User: My minibinder covers a surface of phosphoadenosine 5'-phosphosulfate reductase from Actinomycetota made of loops, parts of helices and a little strand, with acidic side chains among hydrophobic ones.

Target: MPEALRFQQDKTILPDPEGLDLESNRLEGSDPREIIQWAVETYGDGLALSASFGGGEGMALLDMISKITNKVTVLTIDTGFIFKETAEFREEVMRRYKLPVEVLKPALSIEEQVERYGDQMRTCTPDLCCQIRKIEPLQRALSRYDAWMTGIRRVQTPQRANTKIAAWEERYGAAKIAPLAGWTDEQVWNYVREHDVPVNPLLHQGYKSIGCEPQTRPVHDDEDPRAGRWSGTEKTECGLHWVSAAGS

Starting binder: SAEEFRARAKPLRNRLYRARARGDRDELRRLVRELEAWLASDDFETERQVQIVEEMLRVARKAL

Folding the sequences together gives this model.
């Protein structure tokens, strides 16, 4: 058999950063389920989903994935600061969807973190807390994966406005894939209603953006949905989805 | 297994993309030697695994 036939495989099996940019451009405007299908075909068992169980978009994404494959592992971070309601909701959802789940924990307990860095770390206000309790655990887990999907959308914050469908993330050594990047709030909630997707019960109690309990409050209907996140600070992002920020 | 292959391949991919982005020719040369040695060992379960390593080698050589 000719040597060339042995090497005629698809050159996009594991795209490099440039190839990933090309795929992102090709997938722009595609239905999220087409993007998920591409990711599953490309990365196989090296593909994970990051889910916070706080927002409807993440739940819509989880539902879509569950209808396409049962091989994607759900990565979820337990910062030690999550709402009891969120933890209980996560357990119920993961029983329903039958996807594998890994609960990621920081290396330090909250008490160890406070002892090392001070009492201000009890509420997870500083960017250092996000590094310790979110970014580092995700980096450790993603060392075992080639790509991860996330429910982030361009309309959520100015920092997310330029989110690519797929991009190389040097920090994690993995591709980041955002199948819902172009979706509006209306598209998310239409999907949730049409598919009877479970959502975090706190969303029915005046919360519109749910993160760590000490840094999350209910918002009024006329407020920005994320106004309840890190109230009283200038912080608007955790840095988990860090982009080169023009708005620093 | 697929997991064992990924555990070995992923650090090499990360080093490769970083070395290319920085223009680190000494690291690229080390990566070429490591990838060639891995291919020569023939320690692969599937054709896809071989193709992934061959693609990394091609990228490393092109960056030199």
């Amino acid at each position: 058999m000719p040597e060339a036939l042995r090497f005629q495989q698809d050159k996009t099996i594991l795209p490099d950063p440039e190839g990933l940019d090309l795929e992102s451009n090709r997938l722009e405007g595609s239905d999220p389920r087409e993007i998920i299908q591409w990711a599953v075909e490309t990365y196989g068992d090296g593909l994970a989903l990051s889910a916070s169980f706080g927002g409807g978009e993440g739940m819509a994404l989880l539902d879509m994935i569950s209808k396409i494959t049962n091989k994607v592992t759900v990565l979820t971070i337990d910062t030690g600061f999550i709402f009891k309601e969120t933890a209980e909701f996560r357990e119920e959802v993961m029983r329903r969807y039958k996807l594998p789940v890994e609960v990621l924990k920081p290396a330090l307990s909250i008490e160890e973190q406070v002892e090392r860095y001070g009492d201000q770390m009890r509420t997870c206000t500083p960017d250092l807390c996000c590094q310790i309790r979110k970014i580092e655990p995700l980096q450790r887990a993603l060392s075992r994966y080639d790509a991860w999907m996330t429910g982030i959308r361009r309309v959520q914050t100015p920092q997310r406005a330029n989110t690519k469908i797929a991009a190389w993330e040097e920090r994690y050594g993995a591709a980041k894939i955002a199948p819902l990047a172009g979706w509006t709030d209306e598209q998310v909630w239409n999907y949730v209603r049409e598919h009877d997707v479970p959502v975090n019960p706190l969303l029915h109690q005046g919360y519109k953006s749910i993160g760590c309990e000490p840094q999350t409050r209910p918002v009024h209907d006329d407020e920005d949905p994320r106004a309840g996140r890190w109230s009283g600070t200038e912080k608007t992002e955790c840095g988990l989805h860090w982009v080169s920020a023009a708005g620093s | 297994s697929a997991e064992e292959f990924r555990a070995r391949a992923k650090p090499l991919r990360n080093r490769l993309y970083r070395a290319r982005a920085r223009g680190d020719r000494d690291e690229l040369r080390r990566l070429v030697r490591e990838l060639e040695a891995w291919l020569a060992s023939d320690d692969f379960e599937t054709e896809r695994q071989v193709q992934i390593v061959e693609e990394m080698l091609r990228v490393a050589r092109k960056a030199l």

How does it sit there?

Advisor: Binder helix 1 runs past target Asp45, Asp146, Trp168 and Glu170, while helix 3 lies against the target loop carrying Ile13 and Leu14. All structures and binding changes here are computed, not measured.

User: Call the best design so far the parent. Binder Glu55, in helix 3, has no stable target contact. Up, down or flat: how does E55Q affect binding?

Advisor: Up, in the prediction. Gln55 hydrogen-bonds to the backbone of target Leu14, perhaps because an amide can donate a hydrogen bond where a carboxylate cannot. This mutant becomes the parent.

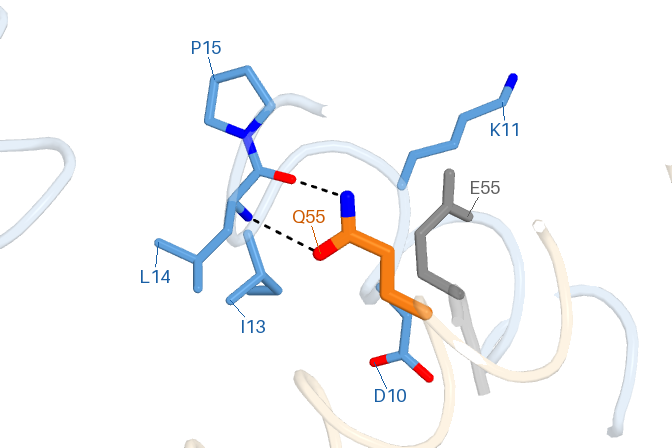
E55Q near target Ile13, Leu14 and Pro15, with the old side chain gray, the new one orange and target residues blue. In every panel, a dashed line is a polar contact in that particular model; only those that persist from model to model count as bonds in the text.

User: In helix 3, Arg48 rests on target Ile13 and hydrogen-bonds to the Thr42 backbone, while binder Arg58 touches target Phe7 and pairs with Asp10. Is binding better or worse after R48V/R58H?

Advisor: Far worse, as modelled, with no reliable placement of the binder. Both replacements sacrifice reach and charge, but their effects can't be separated. The parent stays.

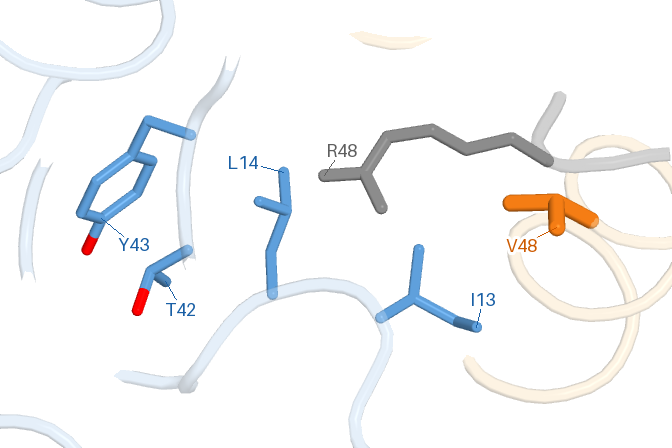
R48V beside target Ile13, Leu14, Thr42 and Tyr43.

User: Arg20, in helix 1, forms a salt bridge with target Asp16. If I introduce R20E, does binding go down?

Advisor: Yes, it is predicted to drop. Glu20 puts a negative charge near target Asp16, probably turning attraction into repulsion.

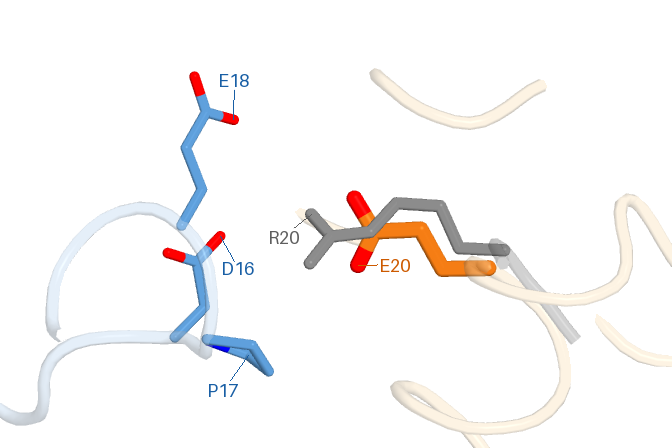
R20E near target Asp16, Pro17 and Glu18.

User: Can I order R20L, replacing that same bridging arginine, without worrying about losing binding?

Advisor: No, predicted binding falls. Leu20 finds no lasting partner. Since a neutral residue also loses ground, the salt bridge itself seems useful, and Arg20 stays.

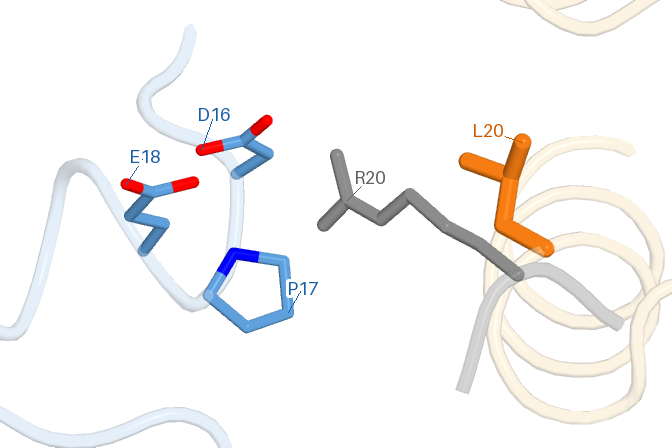
R20L near target Asp16, Pro17 and Glu18.

User: Lys10, in helix 1, hydrogen-bonds to the target backbone at Leu142, Tyr145 and Gly173, and lies against Ser143 and Tyr145. Does K10Y enhance binding?

Advisor: No, it greatly reduces computed binding, and no dependable bound arrangement emerges. Lysine's flexible chain and ammonium tip can serve several backbone carbonyls at once, which a rigid tyrosine ring presumably cannot.

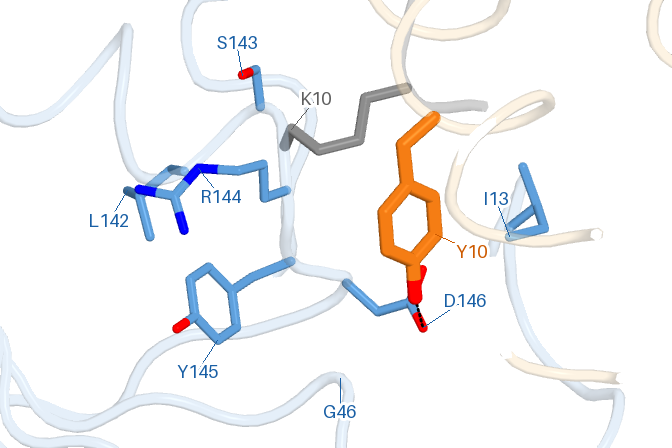
K10Y amid target Leu142, Ser143, Tyr145 and Asp146.

User: Up, down or flat for K10E, at the same backbone-binding lysine?

Advisor: Sharply down, the model says, with the binder's position uncertain. Glutamate cannot donate hydrogen bonds to carbonyls, and nearby target Asp146 may repel it.

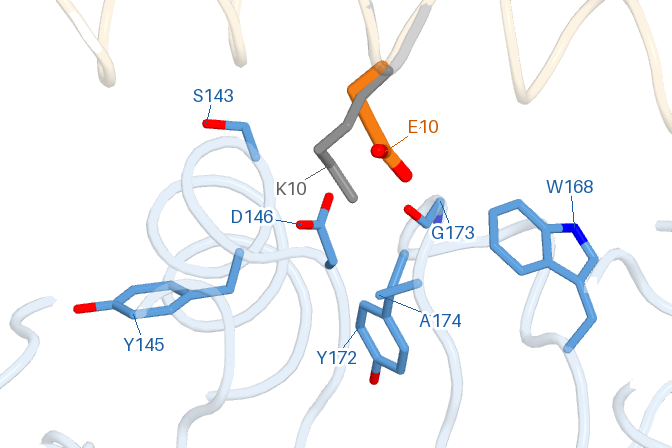
K10E overlaid on the parent's pose, near target Tyr145, Asp146 and Gly173.

User: Gln51, in helix 3, leans on target Ile13. Changing it along with that lysine, would K10Y/Q51M bind better or worse?

Advisor: Much worse, by prediction, and without a trustworthy pose. K10Y alone does similar damage, so this says little about Met51 except that it offers no rescue.

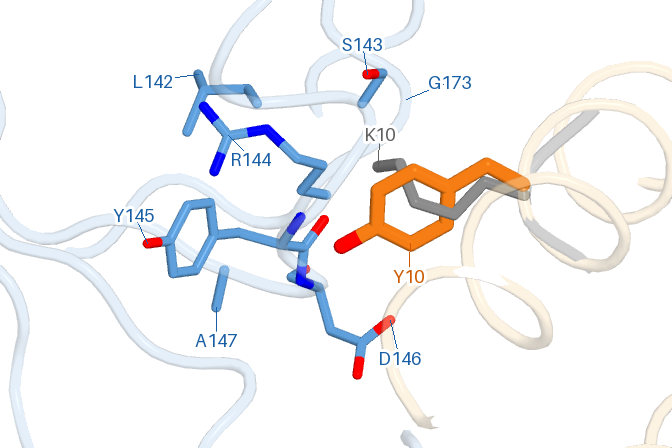
K10Y overlaid on the parent's pose, near target Leu142, Tyr145 and Gly173.

User: Ile52, in helix 3, sits against target Ile13 and Leu14. If I introduce I52P, does binding go down?

Advisor: Yes, predicted binding drops steeply, and the binder cannot be placed with confidence. Proline lacks the backbone NH a helix relies on, so it may distort helix 3 as well as remove hydrophobic packing.

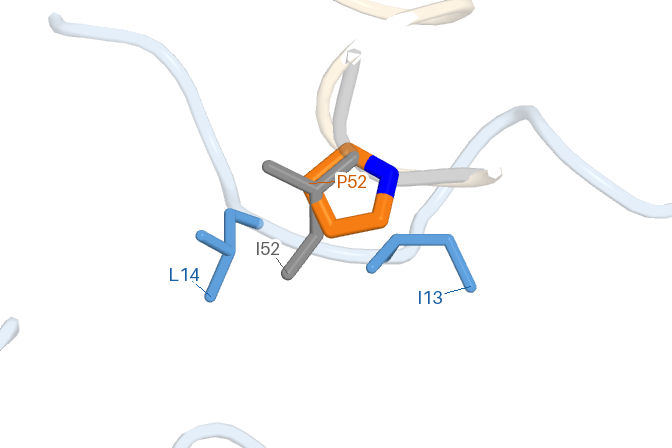
I52P overlaid on the parent's pose, beside target Ile13 and Leu14.

User: Val59, in helix 3, only grazes target Asp16. Can I order V59I without losing binding?

Advisor: Yes, binding is expected to improve. Ile59 still just brushes target Asp16, and binder Arg13 loses its salt bridge to target Asp146, so the contacts don't explain the gain. The parent now carries E55Q/V59I.

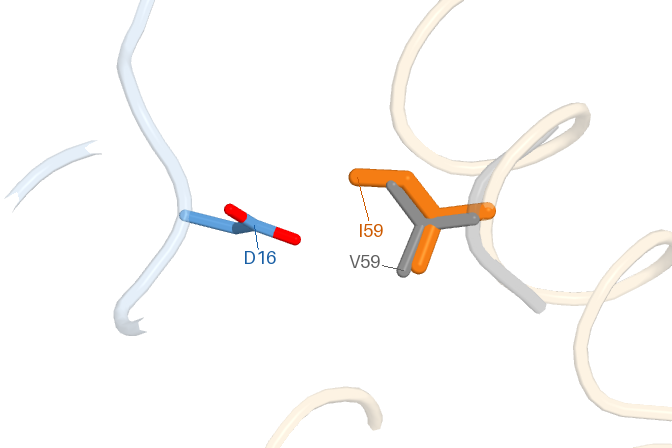
V59I beside target Asp16.

User: Binder Gln55 hydrogen-bonds to the backbone of target Leu14. Does Q55I enhance binding?

Advisor: No, modelled binding is far weaker, with no settled pose. Isoleucine's side chain cannot hydrogen-bond, which supports the idea that this position needs the amide and that removing glutamate's charge is not enough.

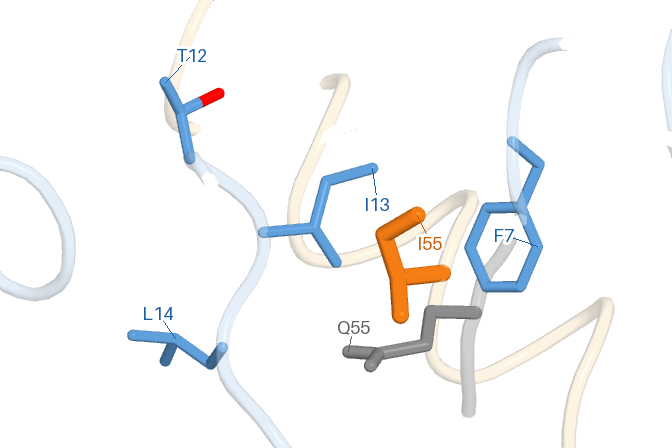
Q55I near target Phe7, Thr12, Ile13 and Leu14.

User: Binder Lys10 still holds the target backbone around Tyr145. On this newer parent, is K10E up, down or flat?

Advisor: Far down again in the prediction, and the complex is poorly defined. Ile59 evidently cannot offset an acid facing carbonyl oxygens.

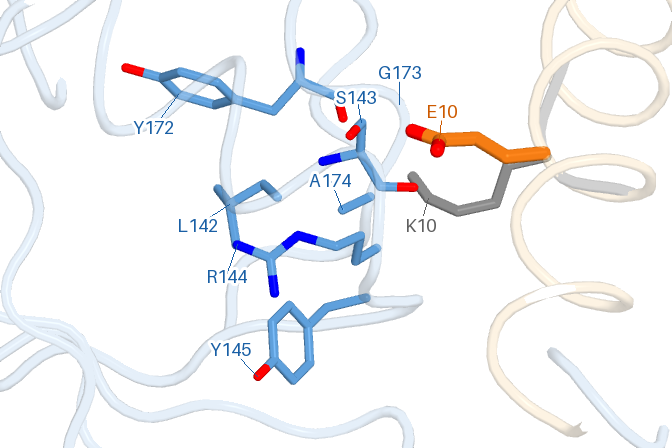
K10E overlaid on the parent's pose, near target Leu142, Tyr145 and Gly173.

User: Arg18, in helix 1, makes a salt bridge with target Glu170. With that lysine also replaced, is K10T/R18N better or worse?

Advisor: Much worse, as computed, with no convincing placement. Threonine is probably too short to reach the target backbone, and asparagine cannot form a salt bridge. Neither edit is isolated, so the blame can't be divided.

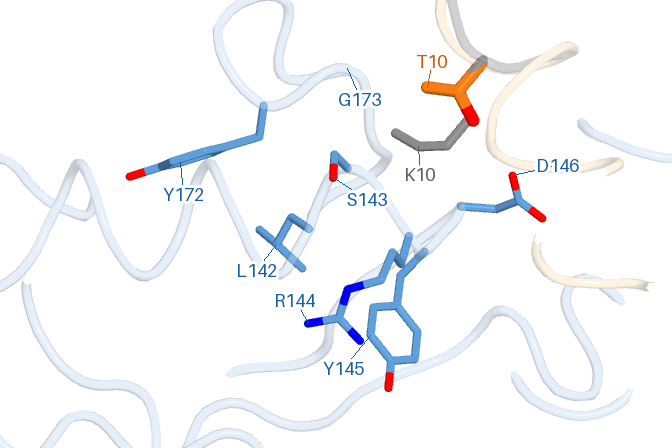
K10T overlaid on the parent's pose, near target Leu142, Tyr145 and Gly173.

User: In this parent, binder Arg48 hydrogen-bonds to the backbone of target Thr42. Does binding go down with R48K?

Advisor: Yes, it drops in the model. Lys48 only skims target Ile13 and Thr42. Binder Arg6 gains contact with target Arg144 and a salt bridge to Asp146, while leaving Gly46. The charge is unchanged, so arginine's reach and hydrogen-bonding geometry seem to matter.

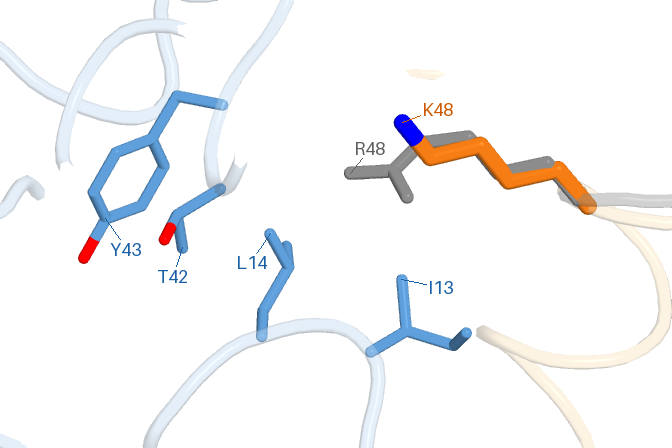
R48K beside target Ile13, Leu14, Thr42 and Tyr43.

User: Next to that Thr42-binding arginine, binder Glu47 has no consistent target contact. Can I safely order E47W/R48Y?

Advisor: No, a large loss of binding is predicted. Trp47 lies against the target's Arg6 and Phe7, but Tyr48 only grazes target Thr12, Ile13 and Leu14. The binder's own Arg6 picks up target Arg144 and a salt bridge to Asp146, while binder Lys10 loses its bond to target Leu142. The lost backbone bonds may outweigh the new packing, though neither edit appears alone.

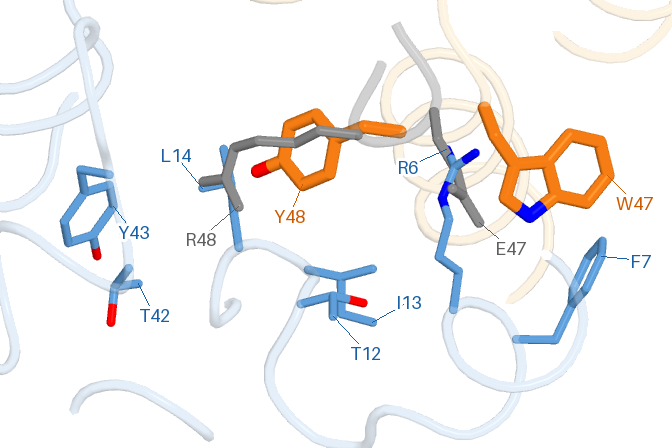
E47W/R48Y near target Arg6, Phe7, Ile13 and Thr42.

User: Asn14, in helix 1, lightly touches target Trp168 and Glu170, and Met56, in helix 3, has no regular target partner. Does N14V/M56A enhance binding?

Advisor: Yes, it enhances predicted binding. Val14 nestles against target Trp168 and Gly173, while Ala56 stays out of contact. Binder Arg6 and Arg13 both gain salt bridges to target Asp146, and binder Ile59 settles onto target Asp16. A compact hydrophobic residue plausibly suits the tryptophan ring, but M56A may contribute too. Both edits join the parent.

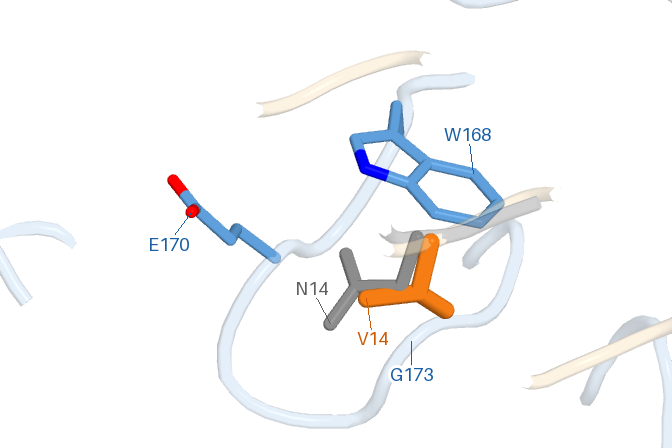
N14V beside target Trp168, Glu170 and Gly173.

User: Binder Lys10 now bonds to the target backbone at Leu142, Tyr145, Tyr172 and Gly173, and rests on Ser143 and Gly173. Up, down or flat for K10L?

Advisor: Down, as predicted. Leu10 lies against target Arg144, Tyr145 and Asp146 without those hydrogen bonds, and binder Arg6 loses its bridge to target Asp146. Nonpolar packing appears to be only a partial substitute, so Lys10 stays.

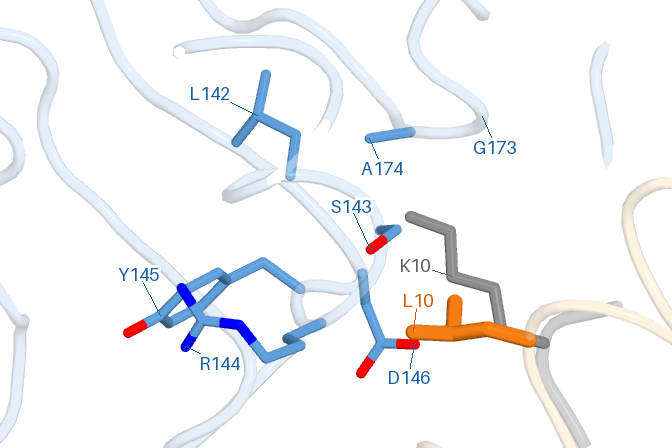
K10L amid target Arg144, Tyr145, Asp146 and Gly173.

User: Which design ranks best overall?

Advisor: The N14V/E55Q/M56A/V59I mutant, which is predicted to bind far better than the start and has a confidently modelled interface.

Its sequence: SAEEFRARAKPLRVRLYRARARGDRDELRRLVRELEAWLASDDFETERQVQIVEQALRIARKAL

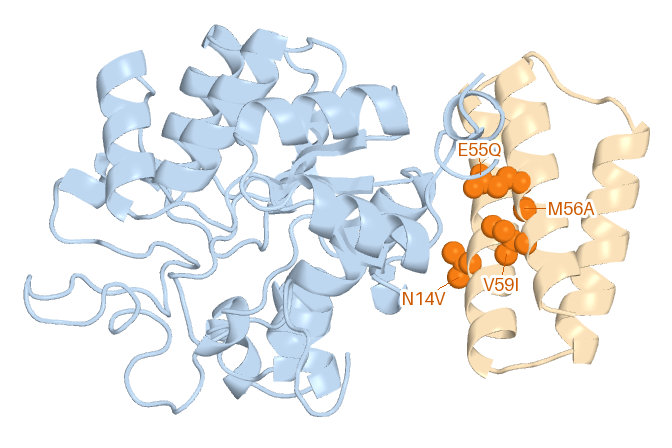
The whole final complex, with the target pale blue, the binder pale orange and side chains that differ from the start as orange spheres.

User: So what does this target want from a binder?

Advisor: The predictions favor side chains that hydrogen-bond to its exposed backbone: binder Lys10 at target Leu142, Tyr145, Tyr172 and Gly173, binder Arg48 at target Thr42, and binder Gln55 at target Leu14. They also favor positive charge opposite its acids, most clearly binder Arg20 at target Asp16. Binder Arg6, Arg13 and Arg18 bridge to the target's Asp45, Asp146 and Glu170, though none is edited alone.

Packing comes from binder Val14 and Tyr17 around target Trp168, and binder Gln51 and Ile52 around target Ile13. Ile59 is preferred over valine for unclear reasons, and Val14 is supported only together with Ala56.

The predictions argue against replacing binder Lys10 or Arg48, even with lysine for the arginine. They also disfavor glutamate or leucine at position 20, isoleucine at 55, and proline at 52 within helix 3.